Mutating an antibody Fv against a rhodanese domain

The surface covered by this antibody Fv belongs to a rhodanese domain-containing protein from Galdieria. It is assembled from helices, strands and loops, and it mixes basic, acidic and uncharged side chains. All structures and binding effects described here come from computation, not from measurement.

Target sequence: MSVEVVPPKEAQKRVQKEGWKFLDVRTTEEYNQGHPSGSRCIPYMIKEGGEMKPNSSFLSEVRKVFQPSDKILISCQSGRRSSMAAKALKEAGYSQVADVDGGFSKWCSEQLDIEK

Starting heavy and light variable domains: VH: DVQLVESGGGLVQPGGSRKLSCSASGFTFDLAFMHWVRQAPEKGLEWVAYIRPGGSVKYYADTVKGRFTISRDDPKNTLFLQMTSLRSEDTAMYYCVREKIIDDGHLNLFWGQGTTLTVSS VL: DIVMTQATSSVPVTPGESVSISCRSSKSLYKYNMGDRLYWFLQRPGQSPQLLIYRASTRISGVPDRFSGSGSGTAFTLTISRLEAEDVGVYYCMQAKEVPITFGAGTKLELK

Predicted starting complex, target first:
């Protein structure tokens, strides 16, 4: 019912060892400056005119890349965007979704693997 | 319109216990990160705790850790603060606070009107 | 913990004048990809705090342009030009760079 929330170290283990896919829902600009190793970017919110607005294409873009049966870790910068994105995926039929607590900020503070 | 209505304050003796409630409306409560913030004349504003959607992840200020528990009942749109081992320095107006994302992970905060707790012998 | 310092506790004011309120932090509030995690709130008498400025200098929608924020890193200023009587109250700075979230002690603006 509710979305599972996991710390960054558990998230990295699931991606590296347990076949979980990794979705970064930050903007492409944020992602390109550095992201968790193994993650793909599909923004949940986009910046228009200096304001963050919902990405109306979010679910359609997710469906092109992820099947409902996939195990998906979701992360953003601080955990706020990803908490909403994870709920949206659950409601859209993605049954195995987990949200990364603290997002990329906490990922970096725990010195986990990063790509650019 | 966002509304946050706190209740449950009042007079309590040192060492006592009290549970504060916050009734929420005007937004999707089960998506919101929720906080308690308190205000005392001598100490000003002090963040107390926050809780994620779903309720499994919680954070506390060191001054209340081990004594206070934040919780939520999402079907009832209600936030709670269970306080135990109360001290005179816990005397404050307690605000229920809701986050809303605005920009690049920055947050607006929406505050209730508060409920006053007085810890006095 | 990041200590937030507002050195001035009270400033008597007259409508129409300009006033500045300072806030310093014990650590840089800059966060990669987010900018300075510094916020300014106004608490009018008998009311709850309301957000005026986030990211040190960005006004919340609906806040008049007579409110402006400046500064970076560890030193920040809120300036109110052409002050109006309804601008009196207590101004707080807040950091949200790290937990615990911390506030300055407040600077009260009050009519002379």
């Amino acid at each position: 019912m509710s979305v599972e929330v996991v710390p960054p170290k558990e998230a990295q283990k699931r991606v590296q060892k347990e076949g979980w896919k990794f979705l970064d829902v930050r903007t492409t600009e944020e992602y390109n400056q550095g992201h968790p190793s193994g993650s793909r970017c599909i923004p949940y919110m986009i910046k228009e005119g200096g304001e963050m607005k919902p990405n109306s294409s979010f679910l359609s873009e997710v469906r092109k890349v992820f099947q409902p049966s996939d195990k998906i870790l979701i992360s953003c910068q601080s955990g706020r965007r990803s908490s909403m994105a994870a709920k949206a995926l659950k409601e859209a039929g993605y049954s195995q979704v987990a949200d990364v607590d603290g997002g990329f900020s906490k990922w970096c503070s725990e010195q986990l693997d990063i790509e650019k | 319109d966002v509304q946050l209505v706190e209740s449950g304050g009042g007079l309590v003796q040192p060492g006592g216990s009290r549970k504060l409630s916050c009734s929420a409306s005007g937004f999707t409560f089960d998506l919101a990160f929720m906080h308690w913030v308190r205000q005392a004349p001598e100490k000003g504003l002090e963040w107390v705790a926050y809780i994620r959607p779903g309720g499994s992840v919680k954070y506390y200020a060191d001054t209340v850790k081990g004594r206070f528990t934040i919780s939520r009942d999402d079907p009832k749109n209600t936030l709670f603060l269970q306080m135990t081992s109360l001290r005179s320095e816990d005397t404050a107006m307690y605000y229920c606070v809701r986050e809303k994302i605005i920009d690049d992970g920055h947050l607006n905060l929406f505050w209730g009107q508060g409920t006053t707790l007085t810890v006095s012998s | 913990d990041i200590v937030m310092t507002q050195a001035t506790s009270s400033v008597p004011v007259t409508p129409g004048e300009s006033v500045s309120i300072s806030c310093r932090s014990s650590k840089s509030l800059y966060k990669y990809n987010m900018g300075d995690r510094l916020y300014w709130f106004l608490q009018r008498p008998g009311q709850s705090p309301q957000l005026l400025i986030y990211r040190a200098s960005t006004r919340i929608s609906g806040v008049p342009d007579r409110f402006s924020g400046s500064g970076s890193g560890t030193a920040f200023t809120l300036t109110i030009s052409r002050l109006e009587a309804e601008d009196v109250g207590v101004y707080y700075c807040m950091q949200a760079k790290e937990v615990p979230i911390t506030f300055g002690a407040g600077t009260k603006l009050e009519l002379k």

Numbering runs sequentially along each chain and follows no antibody scheme. Binder residues are labelled heavy or light, and their partners are labelled target. Each step mutates the running best, initially the starting design, and is compared with it.

Step 1. The mutations are heavy Leu31Val + Pro53Lys + Ile102Ser, one in each heavy CDR. Leu31 packs against target Lys87, while Pro53 and Ile102 only graze target Ser83 and Met52, respectively. Following these mutations, the complex is predicted to be far less stable. No reliable binding pose emerges. Lost hydrophobic surface or the loss of a loop-stiffening proline could be responsible, but the effects cannot be separated.

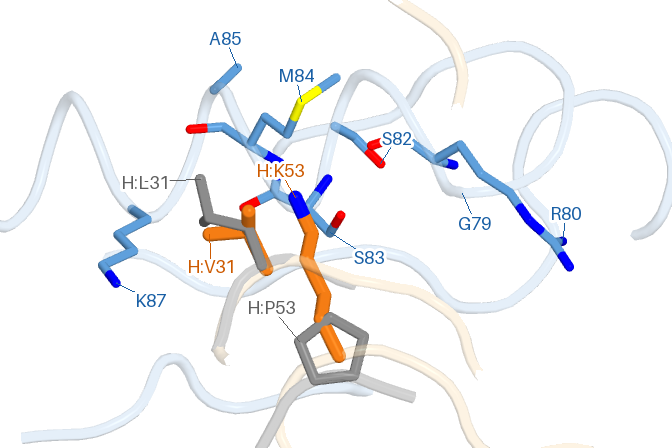
Heavy Pro53Lys + Leu31Val laid onto the earlier pose near target Ser83, Met84 and Lys87, with old side chains gray, new ones orange and target residues blue. The close-ups each come from a single predicted structure, whose polar contacts are dashed; the description keeps to bonds found in a majority of the models.

Step 2. Light Lys31Glu reverses a charge in CDR-L1, where the lysine rests against target Ser105. The model indicates improved binding. Glutamate keeps that packing and adds a hydrogen bond to the serine, probably because a carboxylate is a good acceptor for a hydroxyl group. This design becomes the running best.

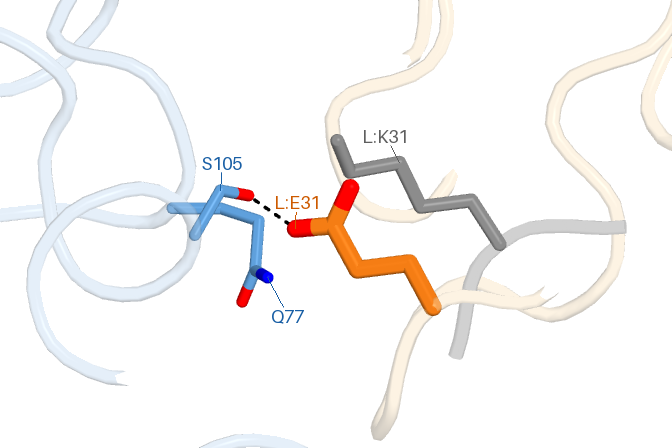
Light Lys31Glu with target Gln77 and Ser105.

Step 3. Heavy Glu99Arg alters a CDR-H3 residue that forms a salt bridge with target Arg80. With it in place, the target is expected to be engaged far worse than by the running best. The variant cannot be placed on the target with confidence. The likely cause is that an attractive pair gives way to two bulky, mutually repelling positive groups.

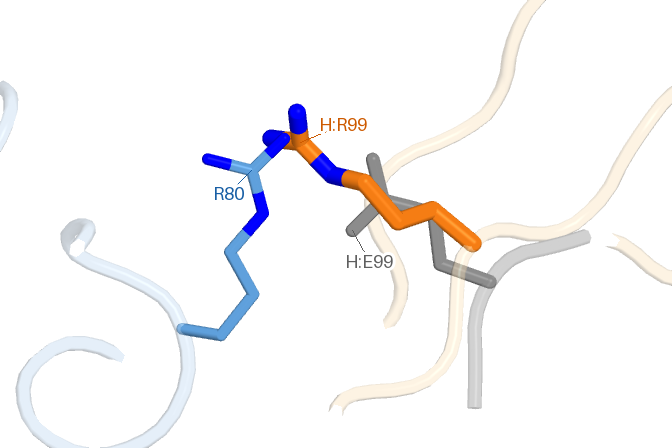
Heavy Glu99Arg laid onto the earlier pose beside target Arg80.

Step 4. Consider heavy Phe33Ser + light Glu31Val. The CDR-H1 phenylalanine lies against target Gly79 and Arg80, and the glutamate hydrogen-bonds to target Ser105. Relative to the running best, predicted affinity is sharply lowered, and no dependable pose is found. Serine cannot supply a ring's broad packing surface, and valine's side chain cannot accept a hydrogen bond, so either loss may contribute.

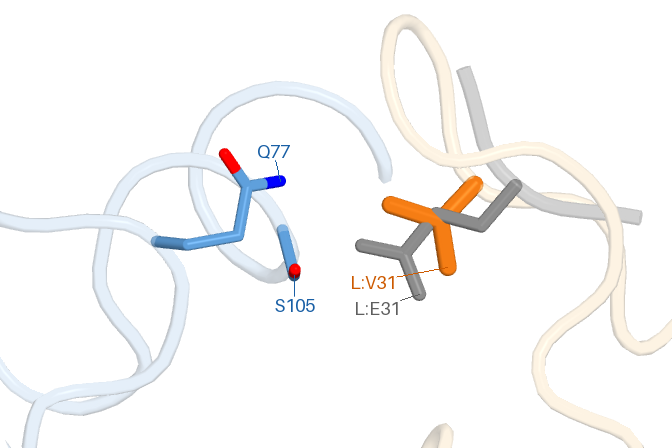
Light Glu31Val with target Gln77 and Ser105.

Step 5. Heavy Asp103Asn + Gly105Asp in CDR-H3 come together with light Met34Tyr in CDR-L1. Asp103 pairs with target Lys47, Gly105 just brushes target Ser78 and Arg81, and Met34 packs against target Gln77. The computed outcome for engagement is an improvement, and all three are carried forward.

Heavy Asn103 trades the salt bridge for a hydrogen bond to the backbone of target Gly50. Heavy Asp105 forms a salt bridge with target Arg81, hydrogen-bonds to Ser78 and touches Gln77. Light Tyr34 packs against and hydrogen-bonds to target Glu30 and Gln77. Heavy Asp104 no longer crowds the like-charged target Glu30, although heavy Ile101 and Leu107 lose their packing on target Arg80. The richer polar network plausibly explains the gain, but no single mutation can be credited.

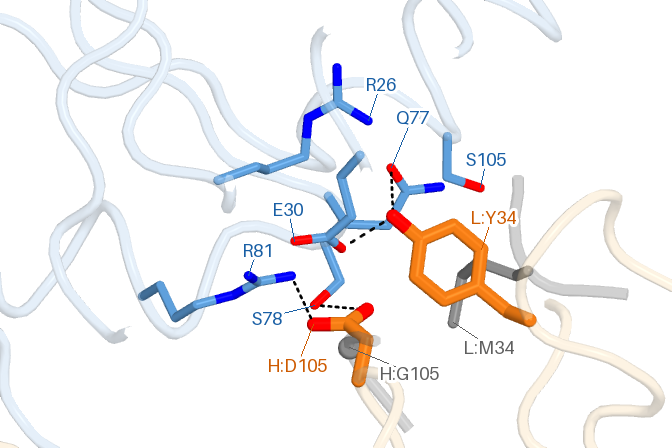
Light Met34Tyr + heavy Gly105Asp with target Glu30, Gln77, Ser78 and Arg81.

Step 6. Heavy Asp30Arg replaces the CDR-H1 partner in a salt bridge with target Lys87. Following this mutation, the modelled complex is much less stable. The arginine finds a new salt bridge with target Glu91 but lies against the positive Lys87, and heavy Leu31 loses contact with target Met84. A new ion pair apparently cannot pay for that repulsion and lost packing.

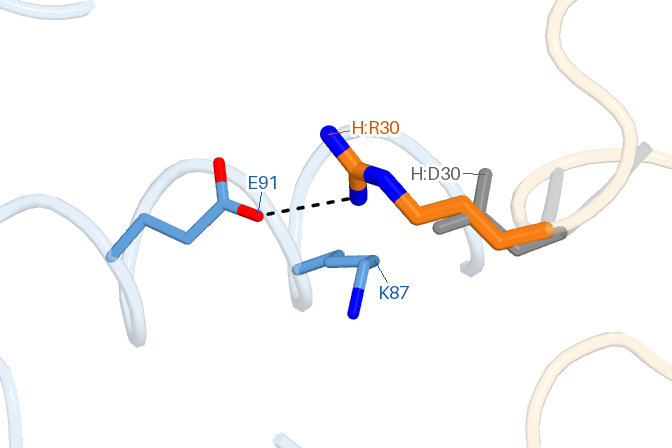
Heavy Asp30Arg with target Lys87 and Glu91.

Step 7. The mutations are heavy His106Met + light Tyr32Ile. The CDR-H3 histidine has no persistent target contact, and the CDR-L1 tyrosine by now only skims target Gln33. The model predicts improved binding, so the pair joins the running best. Neither new side chain touches the target steadily, though heavy Phe33 gains packing against target Ser83. The contacts do little to explain this result; an indirect effect on loop shape is possible.

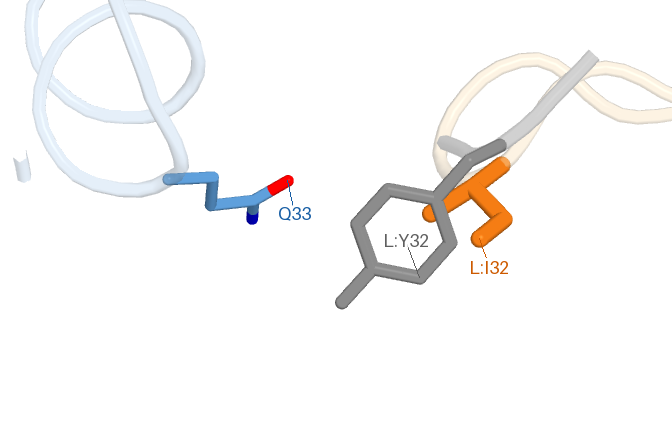
Light Tyr32Ile with target Gln33.

Step 8. Heavy Asp104Asn removes the charge from a CDR-H3 residue paired with target Lys47. With it in place, the target is predicted to be engaged worse than by the running best. Asparagine rests against target Glu30 and Arg81 instead, and neighbouring contacts are reshuffled. Because the two side chains are nearly the same size, the lost salt bridge is the likeliest cause.

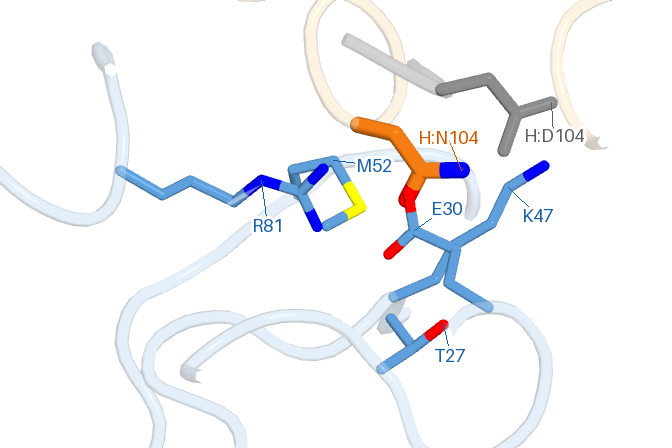
Heavy Asp104Asn with target Glu30, Lys47 and Arg81.

Step 9. Consider heavy Tyr50Phe + Tyr59Phe + Asp104Gly. In CDR-H2, Tyr50 is at the fringe of target Arg80 and Tyr59 hydrogen-bonds to target Asp101, while Asp104 holds its salt bridge to target Lys47. Predicted affinity is greatly lowered. Phe50 stays marginal, Phe59 lacks the hydroxyl needed for the hydrogen bond, and Gly104 scarcely reaches target Met52. Losing two polar links at once probably accounts for the drop.

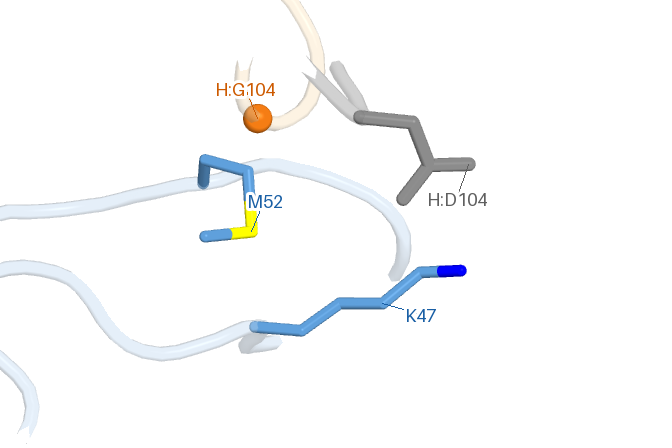
Heavy Asp104Gly with target Lys47 and Met52.

Step 10. Heavy Val57Asp changes a CDR-H2 residue that packs against target Val5. The computed outcome for engagement is a large loss. Aspartate still touches Val5, but brings its negative charge close to target Asp101, and heavy Arg52 loses its salt bridge to that residue. An acid seems ill suited to a spot bordered by a hydrophobic side chain and another acid.

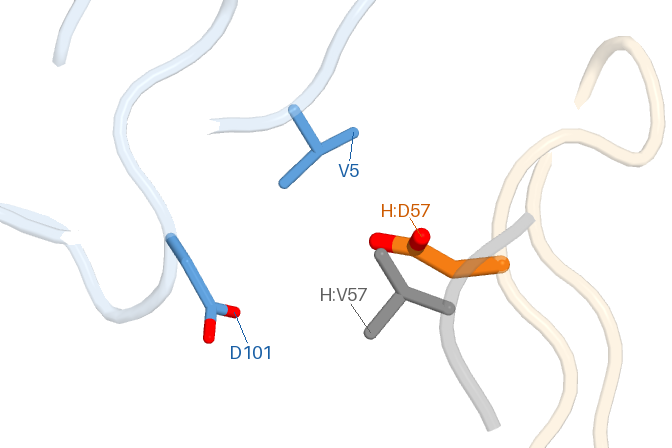
Heavy Val57Asp with target Val5 and Asp101.

Step 11. Heavy Asn103Glu concerns a residue that now makes only glancing contact with target Gly50, Glu51 and Met52. Following this mutation, the complex is predicted to be less stable. Glutamate does form a salt bridge with target Lys47, but heavy Phe33 comes off target Ser83 and heavy Asp105 comes off target Gln77. Heavy Asp104 already pairs with that lysine in the running best, so a second acid may add too little to offset the disturbance.

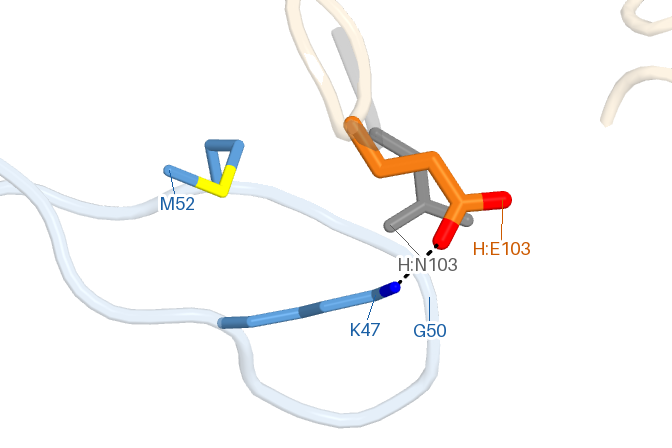
Heavy Asn103Glu with target Lys47, Gly50 and Met52.

Step 12. Heavy Asn103Ser + light Glu31Lys change the lightly engaged asparagine and a glutamate that now hydrogen-bonds to target Gln77 and Ser105. The model indicates severely impaired binding. Serine remains peripheral, lysine keeps only the bond to Ser105, and heavy Ile101 loses its packing on target Arg81. The result agrees with the preference for glutamate in step 2, although the serine may share responsibility.

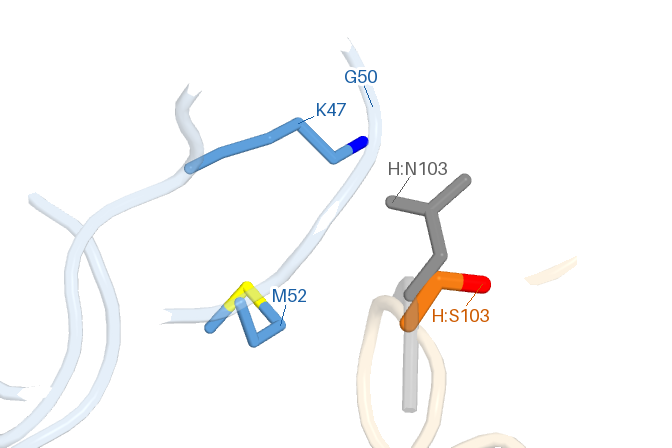
Heavy Asn103Ser with target Lys47, Gly50 and Met52.

Step 13. Heavy Leu31Ile + Lys100Asn alter a leucine that packs against target Met84 and Lys87 and a CDR-H3 lysine with no lasting target contact. With both in place, the target is expected to be engaged much worse than by the running best. Isoleucine retains only Lys87, Asn100 makes no steady contact, and heavy Asp105 leaves target Gln77. Branching nearer the backbone may spoil the fit to Met84, but an indirect effect of Asn100 cannot be excluded.

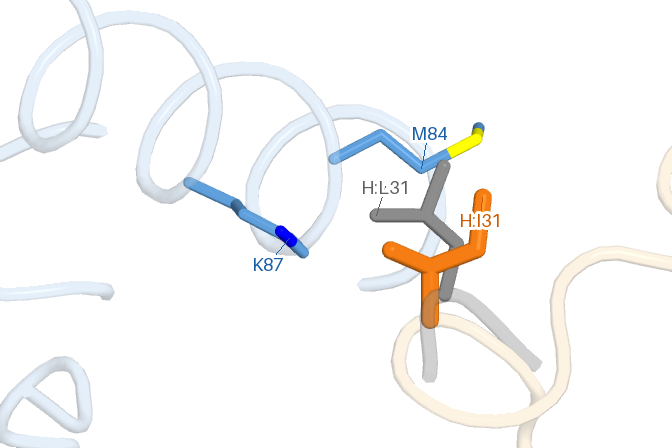
Heavy Leu31Ile with target Met84 and Lys87.

Step 14. Consider heavy Tyr59Val + Lys100Arg. The tyrosine hydrogen-bonds to target Asp101, whereas the lysine has no regular partner on the target. Relative to the running best, predicted affinity is lowered. Neither new residue holds a target contact. The missing hydrogen bond is a reasonable suspect, as in step 9, though neither step changes Tyr59 alone.

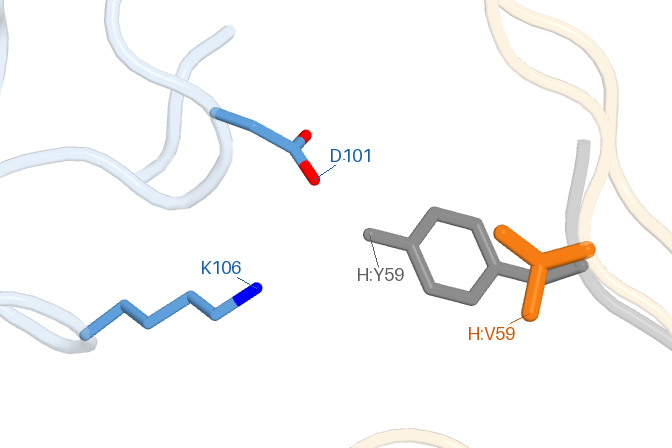
Heavy Tyr59Val with target Asp101 and Lys106.

Step 15. The mutations are heavy Leu31Met + Arg52Phe + Asp105Lys. Leu31 lies against target Met84 and Lys87. Arg52, in CDR-H2, touches target Val5 and forms salt bridges with target Asp99 and Asp101. Asp105 engages target Gln77, Ser78 and Arg81. The computed outcome for engagement is a heavy loss, with no credible pose. Phenylalanine cannot pair with the acids, and lysine would face a positive arginine, so charge complementarity probably fails in two places.

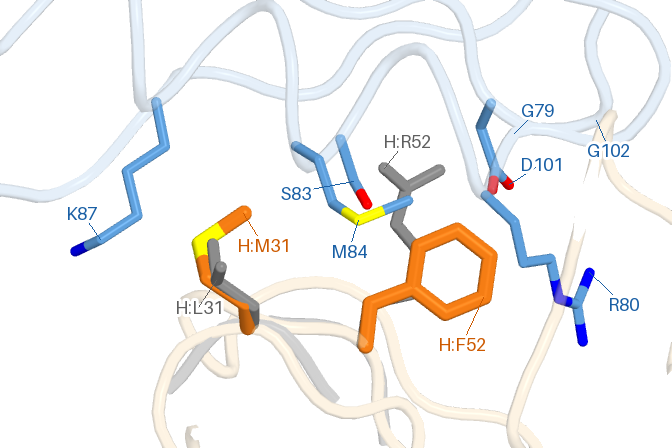
Heavy Arg52Phe + Leu31Met laid onto the earlier pose near target Met84, Lys87 and Asp101.

Step 16. Heavy Asp105Glu lengthens the acid that touches target Gln77, hydrogen-bonds to Ser78 and pairs with Arg81. Following this mutation, the modelled complex is less stable. Glutamate keeps the links to Ser78 and Arg81 and adds hydrogen bonds to the backbone of both, but gives up Gln77. The contacts do not clearly explain the loss; the longer, more flexible side chain may cost more to hold in place.

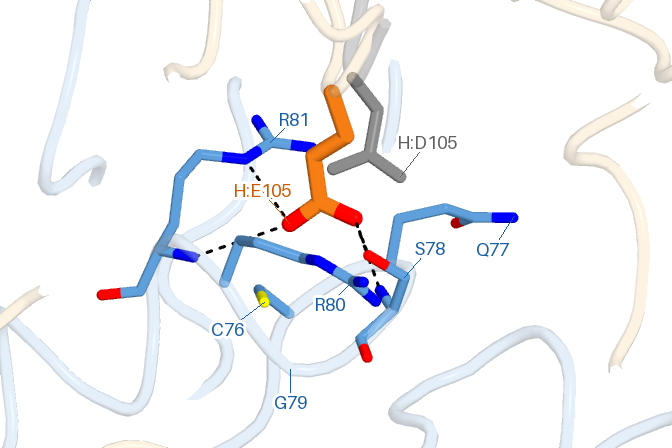
Heavy Asp105Glu with target Gln77, Ser78 and Arg81.

The best design overall is the one reached in step 7. It carries heavy Asp103Asn + Gly105Asp + His106Met and light Lys31Glu + Tyr32Ile + Met34Tyr. It is predicted to bind far better than the starting design, and its interface is modelled with confidence.

Final sequences: VH: DVQLVESGGGLVQPGGSRKLSCSASGFTFDLAFMHWVRQAPEKGLEWVAYIRPGGSVKYYADTVKGRFTISRDDPKNTLFLQMTSLRSEDTAMYYCVREKIINDDMLNLFWGQGTTLTVSS VL: DIVMTQATSSVPVTPGESVSISCRSSKSLYEINYGDRLYWFLQRPGQSPQLLIYRASTRISGVPDRFSGSGSGTAFTLTISRLEAEDVGVYYCMQAKEVPITFGAGTKLELK

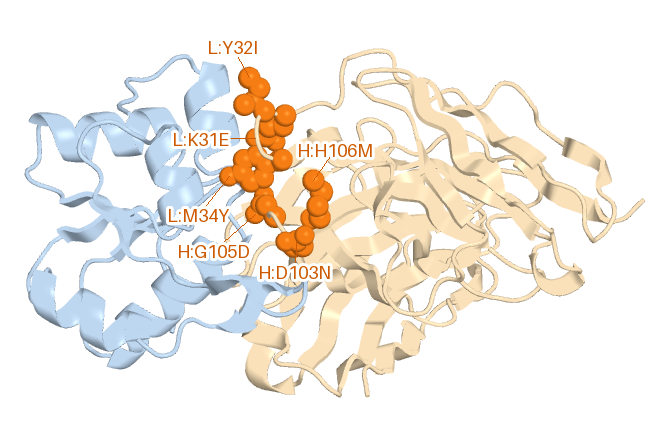
The whole final complex, with the target pale blue, the binder pale orange and the side chains that differ from the start as orange spheres.

For this target, the predictions favor matching each charged patch. Acids at heavy 30, 99, 104 and 105 meet target Lys87, Arg80, Lys47 and Arg81, respectively, with aspartate preferred to glutamate at 105. Heavy Arg52 answers target Asp99 and Asp101. Hydrogen bonds come from heavy Tyr59 to target Asp101, light Glu31 to target Gln77 and Ser105, light Asn33 to target Gln33, and light Tyr34 to target Glu30 and Gln77.

Nonpolar side chains complete the modelled fit: heavy Leu31 on target Met84 and Lys87, heavy Phe33 on target Arg80 and Ser83, heavy Val57 on target Val5, and heavy Ile101 on target Arg80 and Arg81. Support is clearest where a position is mutated alone, at heavy 30, 57, 99, 103, 104 and 105 and at light 31. The predictions argue against arginine at heavy 30 or 99, an acid at heavy 57, neutralizing heavy 104, and a glutamate at heavy 103, even though it offers another salt bridge.